# Fitting a nanobody to the nucleotidase CysQ

How can a binder cover oily side chains while also satisfying the charges beside them? Water readily gives up a leucine, but a buried carboxylate needs a polar partner. This site on the 3'(2'),5'-bisphosphate nucleotidase CysQ from Hyphomicrobiales presents both, spread over helices and loops.

The binder is a 122-residue nanobody, and each design mutates the best design so far. Every structure and binding outcome here is computed, with no measurement behind it.

Target sequence: MQVRPQPKTGLTVIASRSHMSDETRDLIAGLPVERLVSAGSSLKFCRLAAGDADLYPRLGRTMEWDTAAGDAVLRAAGGSVETLDGAPLAYGKRNQSHDSDFANPYFIAAGDPKILPRIR

Starting nanobody: QVQLQESGGGLVQPGGSLRLSCSASGSIVLFHSAGWYRQALGKQRELVANIRTFGKTKYIDSVKGRFTISRDNAKNMVYLQMNSLKPEDTAVYFCNAKRKLSPSPSSVPEYWGQGTQVTVSS

Computed backbone of the complex, before any changes:
């Protein structure tokens, strides 16, 4: 699988339809979005990795075991997963100041990593 | 790492206008809320105006109709337009923002600017 370059016509964004938060709506509203799509949890990273979507903002609860395999597949395909403040999504997190062990912060996954600086 | 910087304060006569600006060093798109507080000499800091996601605004009663808060996400700016200024509006005005980085309720970092003086006197 290989991610696709950022498309010129606009982004295809994977977003949850059932629990779209105010933060997700604000994020999407600030981007050149051509299409919103939904996918099952296990397929989101694969859709990015295959070049079928460009961006997956996850502004909701996940644990490291929810994301580790998909993250690995996406990175191997040339993609990236970053926290909202620009750090790579980390694994093995223990003794976190504001969350339980292995709980993820919000993150954004991208096919073309060049998309991520535009969002920050 | 997000830094807030106010500008636009100064001395103005009663009835005059000022526009305060708050520049953020990072994207404001992810701010849960941003706003303006003020602190007059010898008084407690008080909310003046707040703007939330989707542009919902709140104002204290004493400034309604005279002050307008707005934001420009592309420029990472929050503005406070202050019209019909009165001597009682004299205070240091502080920009404030809250950013939500995770689902945890305790993970809502709060940021403050250093303040800008607004003085309304004849």
């Amino acid at each position: 699988m290989q991610v696709r370059p950022q498309p010129k016509t606009g982004l295809t964004v994977i977003a949850s339809r059932s629990h779209m938060s105010d933060e997700t709506r604000d994020l999407i509203a600030g981007l050149p979005v051509e299409r919103l799509v939904s996918a099952g949890s296990s397929l989101k990273f694969c859709r990015l990795a295959a070049g079928d979507a460009d961006l997956y903002p996850r502004l909701g609860r996940t644990m490291e075991w929810d994301t580790a395999a998909g993250d690995a597949v996406l990175r191997a395909a040339g993609g990236s997963v970053e926290t909202l403040d620009g750090a790579p999504l980390a694994y093995g997190k223990r003794n976190q100041s504001h969350d339980s062990d292995f709980a993820n912060p919000y993150f954004i996954a991208a096919g073309d990593p060049k998309i991520l600086p535009r969002i920050r | 790492q997000v830094q807030l910087q106010e500008s636009g304060g100064g001395l103005v006569q009663p009835g005059g206008s000022l526009r305060l600006s708050c520049s953020a060093s990072g994207s404001i798109v992810l701010f849960h809320s941003a706003g303006w507080y003020r602190q007059a000499l010898g008084k407690q800091r008080e909310l003046v105006a707040n703007i939330r996601t989707f542009g919902k605004t709140k104002y204290i009663d004493s400034v309604k109709g005279r002050f307008t808060i707005s934001r420009d996400n592309a420029k990472n700016m929050v503005y406070l337009q202050m019209n019909s200024l009165k001597p009682e509006d004299t205070a240091v005005y502080f920009c404030n923002a809250k950013r939500k980085l995770s689902p945890s309720p305790s993970s809502v970092p709060e940021y403050w600017g250093q303040g800008t003086q607004v003085t309304v006197s004849s």

Numbering runs sequentially along each chain and follows no antibody scheme. Residues belong to the binder unless marked as the target's.

At the start, the binder's CDR1 loop meets target Leu27, Leu84 and Arg120, while CDR2 faces the helix carrying target Asp22 and Asp26. CDR3 runs along target His98, Asp99, Pro105 and Tyr106.

## CDR3 and the target's loops

What happens on changing serine 106 to tyrosine?

Prediction: The mutation is neutral and is not kept. Ser106 makes two hydrogen bonds with target His98. Tyrosine retains the one from its own backbone and replaces the other with packing, apparently an even trade.

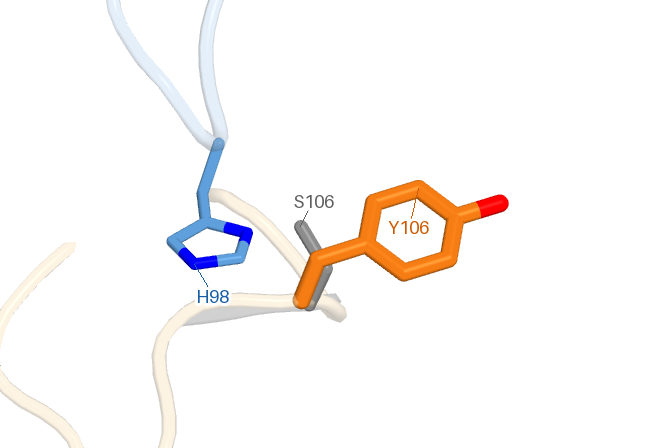
Serine 106 to tyrosine beside target His98, with the old side chain gray, the new one orange and target residues blue. The close-ups each come from a single predicted structure, whose polar contacts are dashed; some don't hold up in repeat predictions, and the text doesn't count them.

What about arginine 99 to serine?

Prediction: The design ranks about the same, so arginine stays. In this pose Arg99 only grazes target Leu84, so there seems little to lose. Serine has no lasting contact, while Leu30 gains one with target Glu23.

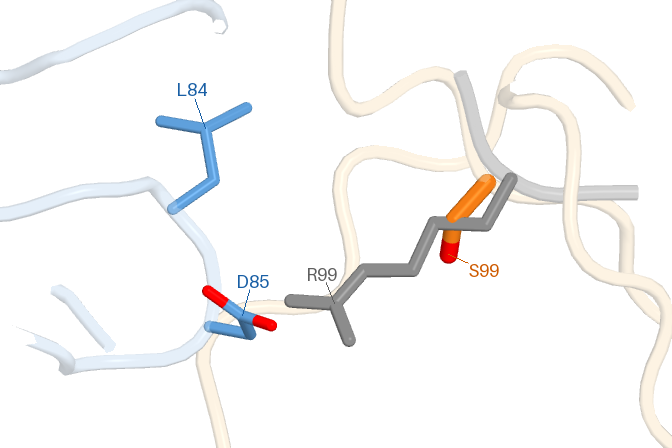
Arginine 99 to serine near target Leu84 and Asp85.

How does serine 102 to arginine fare?

Prediction: Predicted affinity holds steady, and serine remains. Arginine keeps the contact with target Pro105, reaches target His98 and forms a salt bridge with target Asp99. The cost of dehydrating and ordering a long, charged side chain may cancel these gains.

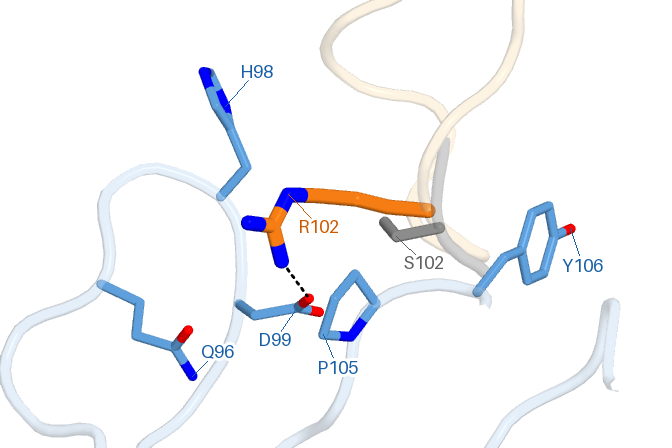
Serine 102 to arginine among target His98, Asp99 and Pro105.

What follows from lysine 100 to arginine?

Prediction: The two are level by the score, and lysine is retained. Both lie against target Tyr106. Arginine adds a hydrogen bond to it, without evident benefit.

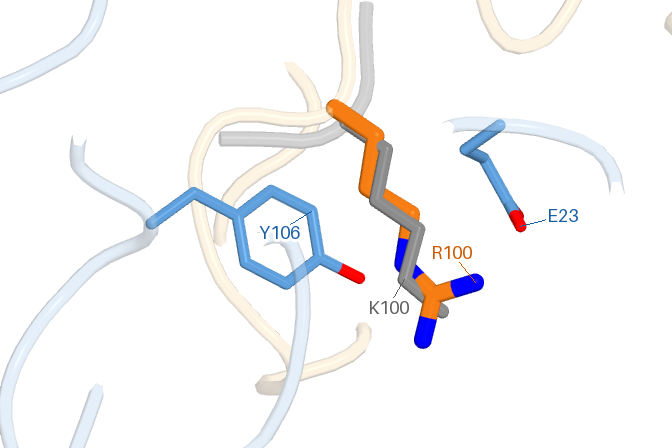
Lysine 100 to arginine with target Glu23 and Tyr106.

## The acidic helix and its surroundings

What if threonine 53 to lysine is combined with serine 102 to glutamine?

Prediction: Predicted affinity falls sharply, and the pair is discarded. Thr53 rests against target Asp22 and Asp26, and Ser102 against target Pro105, but the variant cannot be placed reliably. Since position 102 accepts arginine, crowding by Lys53 is plausible despite its complementary charge, though neither mutation is isolated.

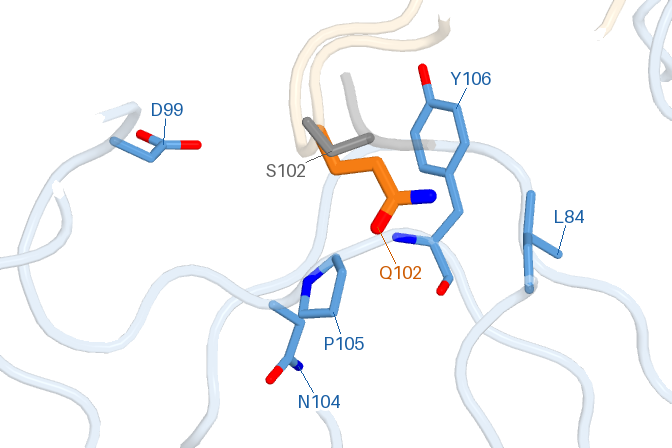
Serine 102 to glutamine near target Asp99, Pro105 and Tyr106.

And threonine 53 to serine?

Prediction: Predicted affinity rises, making this the best design so far. Position 53 keeps target Asp22 and exchanges target Asp26 for target Glu23, while Lys56 gains a salt bridge with target Asp22. Losing a methyl group may let the loop settle more comfortably against the acidic helix.

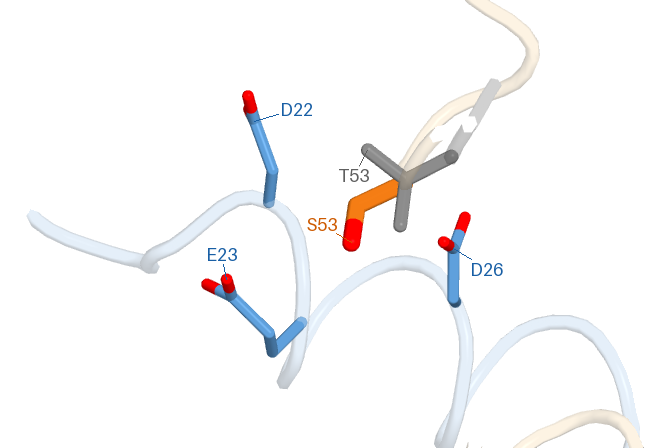
Threonine 53 to serine facing target Asp22, Glu23 and Asp26.

What comes of phenylalanine 54 to glycine with glycine 55 to serine?

Prediction: The design is superior by the score, and both mutations carry forward. The phenylalanine's contacts with target Asp22 and Arg25 disappear, but its backbone hydrogen bond to target Asp26 survives. Gly55 only brushes target Asp26, and Ser55 has no steady partner. Perhaps the ring suits this charged surface poorly, or the relocated glycine eases the turn. Neither mutation can be credited alone.

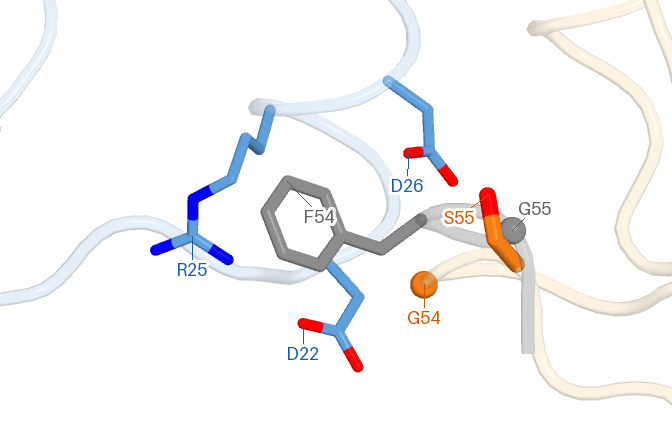
Phenylalanine 54 to glycine and glycine 55 to serine beside target Asp22, Arg25 and Asp26.

How do serine 27 to alanine, glycine 54 to alanine and proline 103 to alanine behave together?

Prediction: The combination is neutral and is set aside. Position 27 loosens its contact with target Arg120, position 54 loses its bond to target Asp26, and position 103 keeps target Arg61 but loses target Tyr106. Ser53 and Lys56 also leave the helix. New contacts may compensate: Ile28 meets target Ile119 and Arg120, and Leu30 meets target Glu23.

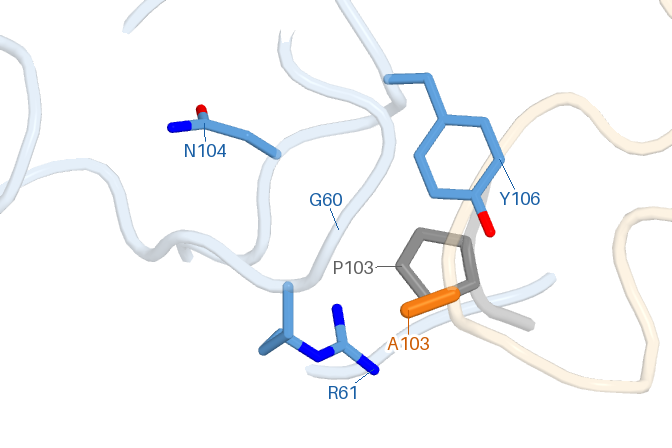
Proline 103 to alanine near target Arg61 and Tyr106.

What about glycine 54 to alanine with serine 102 to leucine and proline 103 to tyrosine?

Prediction: This design ranks far worse and is dropped. With no dependable pose, the earlier contacts with target Asp26, Pro105, Arg61 and Tyr106 cannot be followed. Ala54 is tolerated in the previous combination, so suspicion falls on the bulkier CDR3 pair, which may not fit where serine and a compact proline sit.

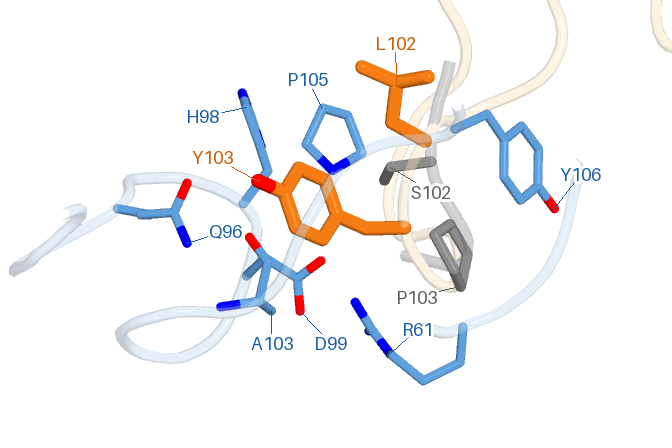
Proline 103 to tyrosine and serine 102 to leucine, overlaid on the earlier pose near target Arg61, Pro105 and Tyr106.

What does serine 53 to aspartate do?

Prediction: Predicted affinity is lower, so serine stays. Position 53 loses target Asp22 and Glu23. The Gly54 hydrogen bond and the salt bridges from Lys56 to target Asp22 and from framework Arg71 to target Asp26 go too. Repulsion between carboxylates probably pushes this region away.

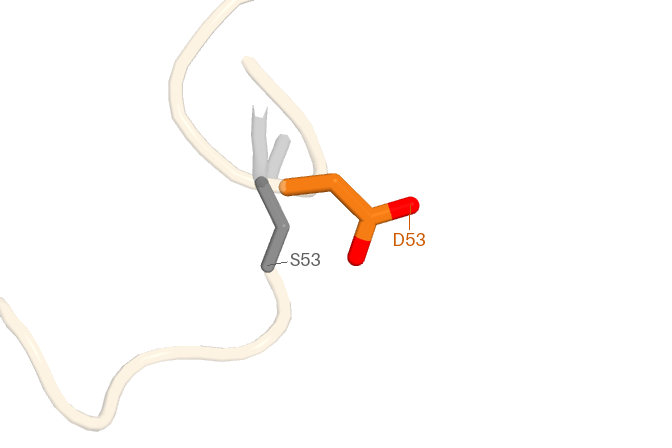
Serine 53 to aspartate, with the old binder overlaid on the new pose.

## CDR3 and neighboring CDR1

Does lysine 100 to arginine act differently with the altered CDR2?

Prediction: The ranking is essentially unchanged, and lysine stays. Either side chain leans on target Tyr106, this time with no added hydrogen bond.

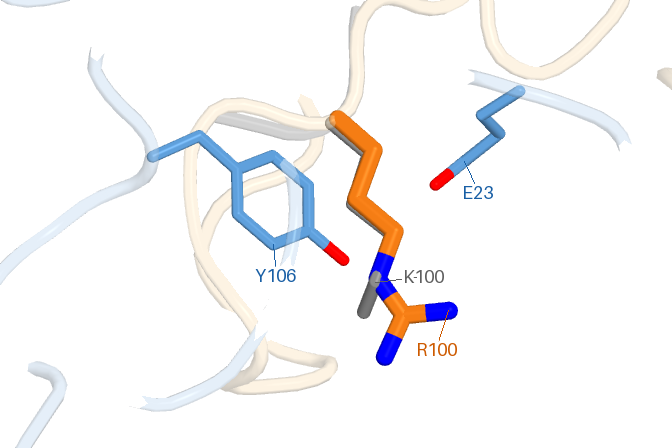
Lysine 100 to arginine alongside target Glu23 and Tyr106.

What results from arginine 99 to asparagine plus serine 104 to valine?

Prediction: The pair is deleterious and is not kept. Arg99 by now hydrogen-bonds to the backbone of target Leu84, a contact asparagine loses. Valine touches target His98 and Asp99 but cannot reproduce serine's bond to the target His98 backbone. Either loss could matter, even though Ile28 gains a contact with target Arg120.

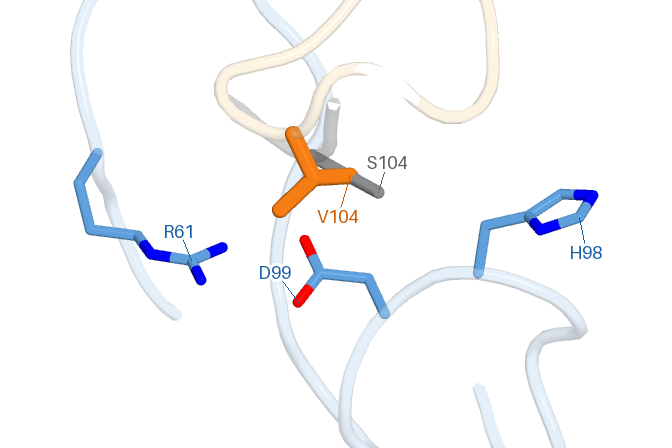
Serine 104 to valine near target Arg61, His98 and Asp99.

How about serine 104 to histidine?

Prediction: Predicted affinity is similar, so serine remains. Histidine preserves the bond to the target His98 backbone and the contact with target Asp99, suggesting that a larger donor can do the same job. Its extra packing against target His98, and a new contact between framework Ala74 and target Gly30, bring no clear gain.

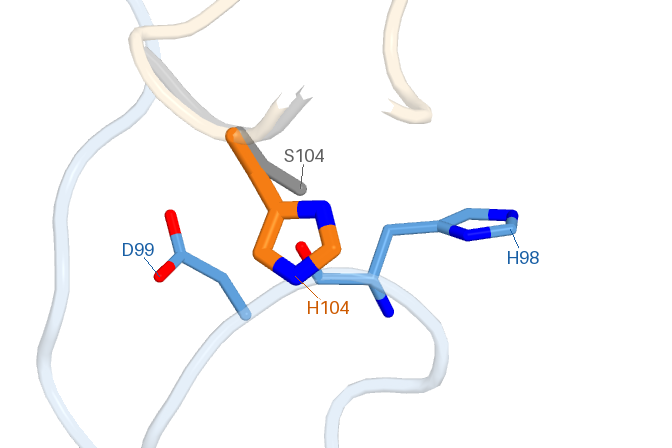
Serine 104 to histidine beside target His98 and Asp99.

What if valine 29 to isoleucine accompanies lysine 100 to arginine?

Prediction: The design ranks no differently, and neither mutation is adopted. Val29 skims target Asp26 and Leu27, whereas isoleucine makes no steady contact. Position 100 keeps target Tyr106, and Ser106 adds packing with target His98. These small shifts appear to matter little.

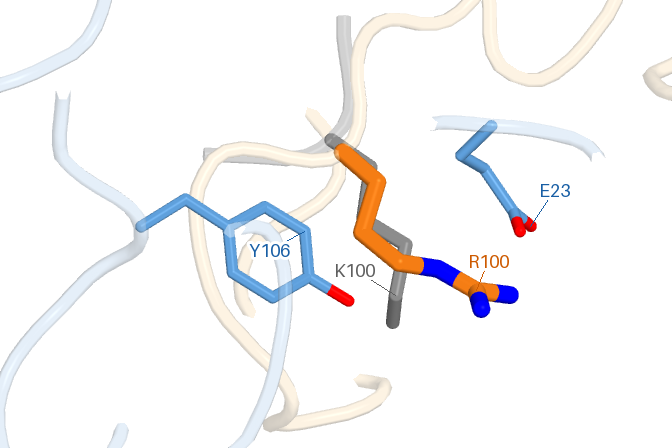
Lysine 100 to arginine next to target Glu23 and Tyr106.

What is the effect of leucine 101 to tyrosine?

Prediction: Predicted affinity falls steeply, and leucine stays. Leu101 touches target Leu84 and pairs backbone to backbone with target Tyr106. Tyrosine instead lies among target Glu23, Asp26, Leu27 and Leu59, bonding to the target Leu27 backbone. Lys100 loses target Tyr106, and framework Asn73 loses its bond to target Asp26. The larger ring seems to displace CDR3, and its new contacts do not replace the backbone pairing.

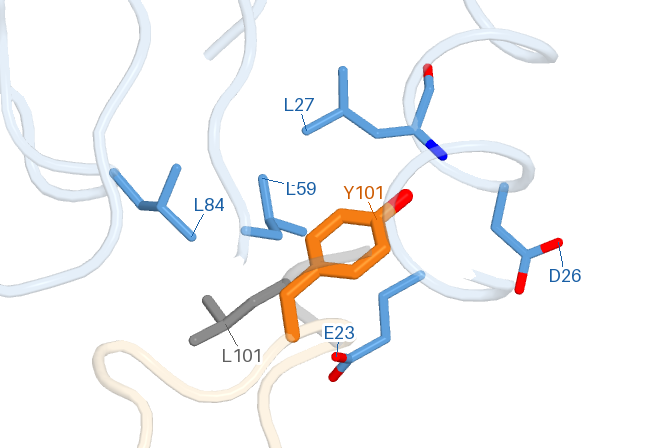
Leucine 101 to tyrosine, with the old binder overlaid on the new pose near target Glu23, Leu27, Leu59 and Leu84.

And arginine 99 to glycine?

Prediction: The design is far inferior by the score, yields no trustworthy pose and is dropped. Glycine cannot supply arginine's bond to the target Leu84 backbone. Yet serine is tolerated here in the starting design, so the missing side chain may be only part of the reason. Glycine may also make the base of CDR3 too flexible.

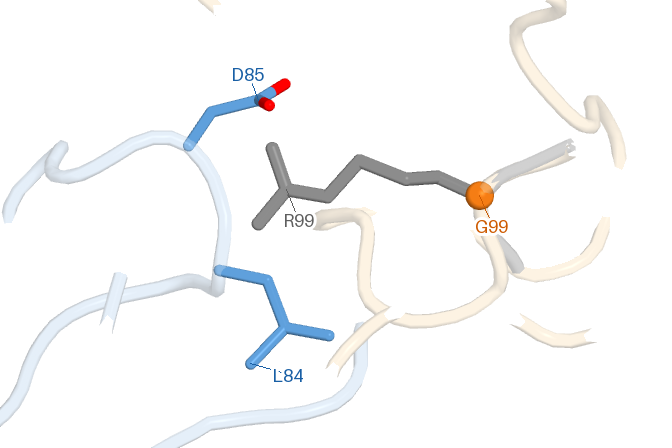
Arginine 99 to glycine, overlaid on the earlier pose near target Leu84 and Asp85.

What happens with serine 107 to histidine?

Prediction: The mutation is beneficial and joins the best design so far. Serine hardly reaches target His98, whereas the histidine ring rests against it, plausibly covering surface left open before. In CDR1, Ile28 also gains a backbone hydrogen bond with target Arg120.

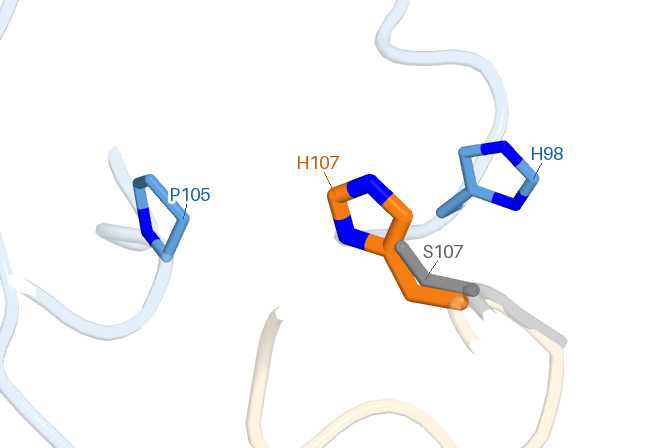
Serine 107 to histidine near target His98 and Pro105.

How do valine 29 to leucine, alanine 34 to leucine and proline 109 to arginine fare together?

Prediction: Predicted affinity is higher, and all three are kept. Val29 only grazes target Ile119, but leucine nestles against target Leu27, Gly30 and Leu31. Arg109 forms a salt bridge with target Asp85 where proline has no steady contact. Neither residue at position 34 engages the target.

Ser27 gains packing and a hydrogen bond with target Ile119, and Leu30 reaches target Ile108, while the bonds from Ile28 to target Arg120 and Asn73 to target Asp26 are lost. Better hydrophobic coverage and charge pairing could both contribute, but their shares cannot be separated.

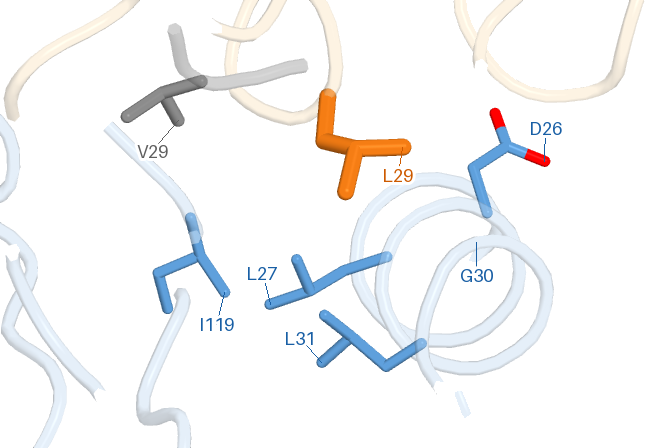
Valine 29 to leucine, with the old binder overlaid on the new pose near target Leu27, Gly30, Leu31 and Ile119.

## The whole interface

This last design is the best overall. It ranks far better than the start and has a confidently predicted interface, carrying the new residues Leu29, Leu34, Ser53, Gly54, Ser55, His107 and Arg109.

Final nanobody: QVQLQESGGGLVQPGGSLRLSCSASGSILLFHSLGWYRQALGKQRELVANIRSGSKTKYIDSVKGRFTISRDNAKNMVYLQMNSLKPEDTAVYFCNAKRKLSPSPSHVREYWGQGTQVTVSS

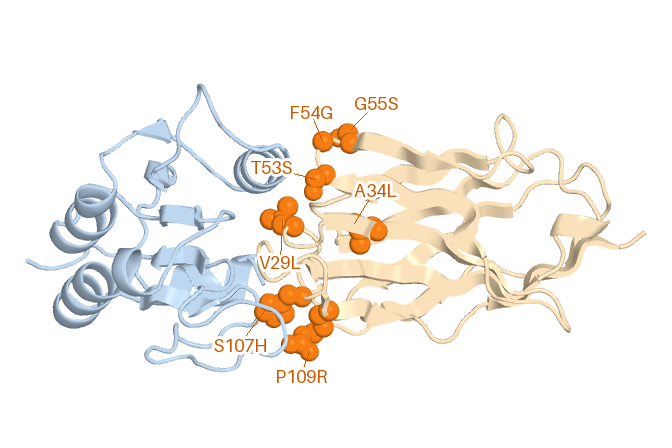
The final complex, with the target pale blue, the binder pale orange and side chains that differ from the start as orange spheres.

In CDR1, the predictions favor Leu29 and Leu30 over the hydrophobic patch around target Leu27, Leu31, Leu84 and Ile108, with Ser27 bonding to the backbone of target Ile119 and Arg120. At the acidic helix, they favor a small, uncharged Ser53, the Gly54 and Ser55 turn, and a positive Lys56 near target Asp22.

In CDR3, they favor Leu101 pairing its backbone with target Tyr106, a compact residue at 103, a hydrogen-bond donor at 104 and His107 against target His98. Arg99 and Arg109 complement target Asp85, and position 100 accepts lysine or arginine. Support for Leu29, Leu34, Gly54, Ser55 and Arg109 comes only from combined mutations.

The predictions argue against aspartate at 53, glycine at 99 and tyrosine at 101. Less certainly, they disfavor lysine at 53, a bulky pair at 102 and 103, and removing the hydrogen bonds at 99 and 104 together. Extra contacts alone often leave the ranking unchanged, so the changes to seek are those that match the local chemistry while preserving CDR3's backbone pairing.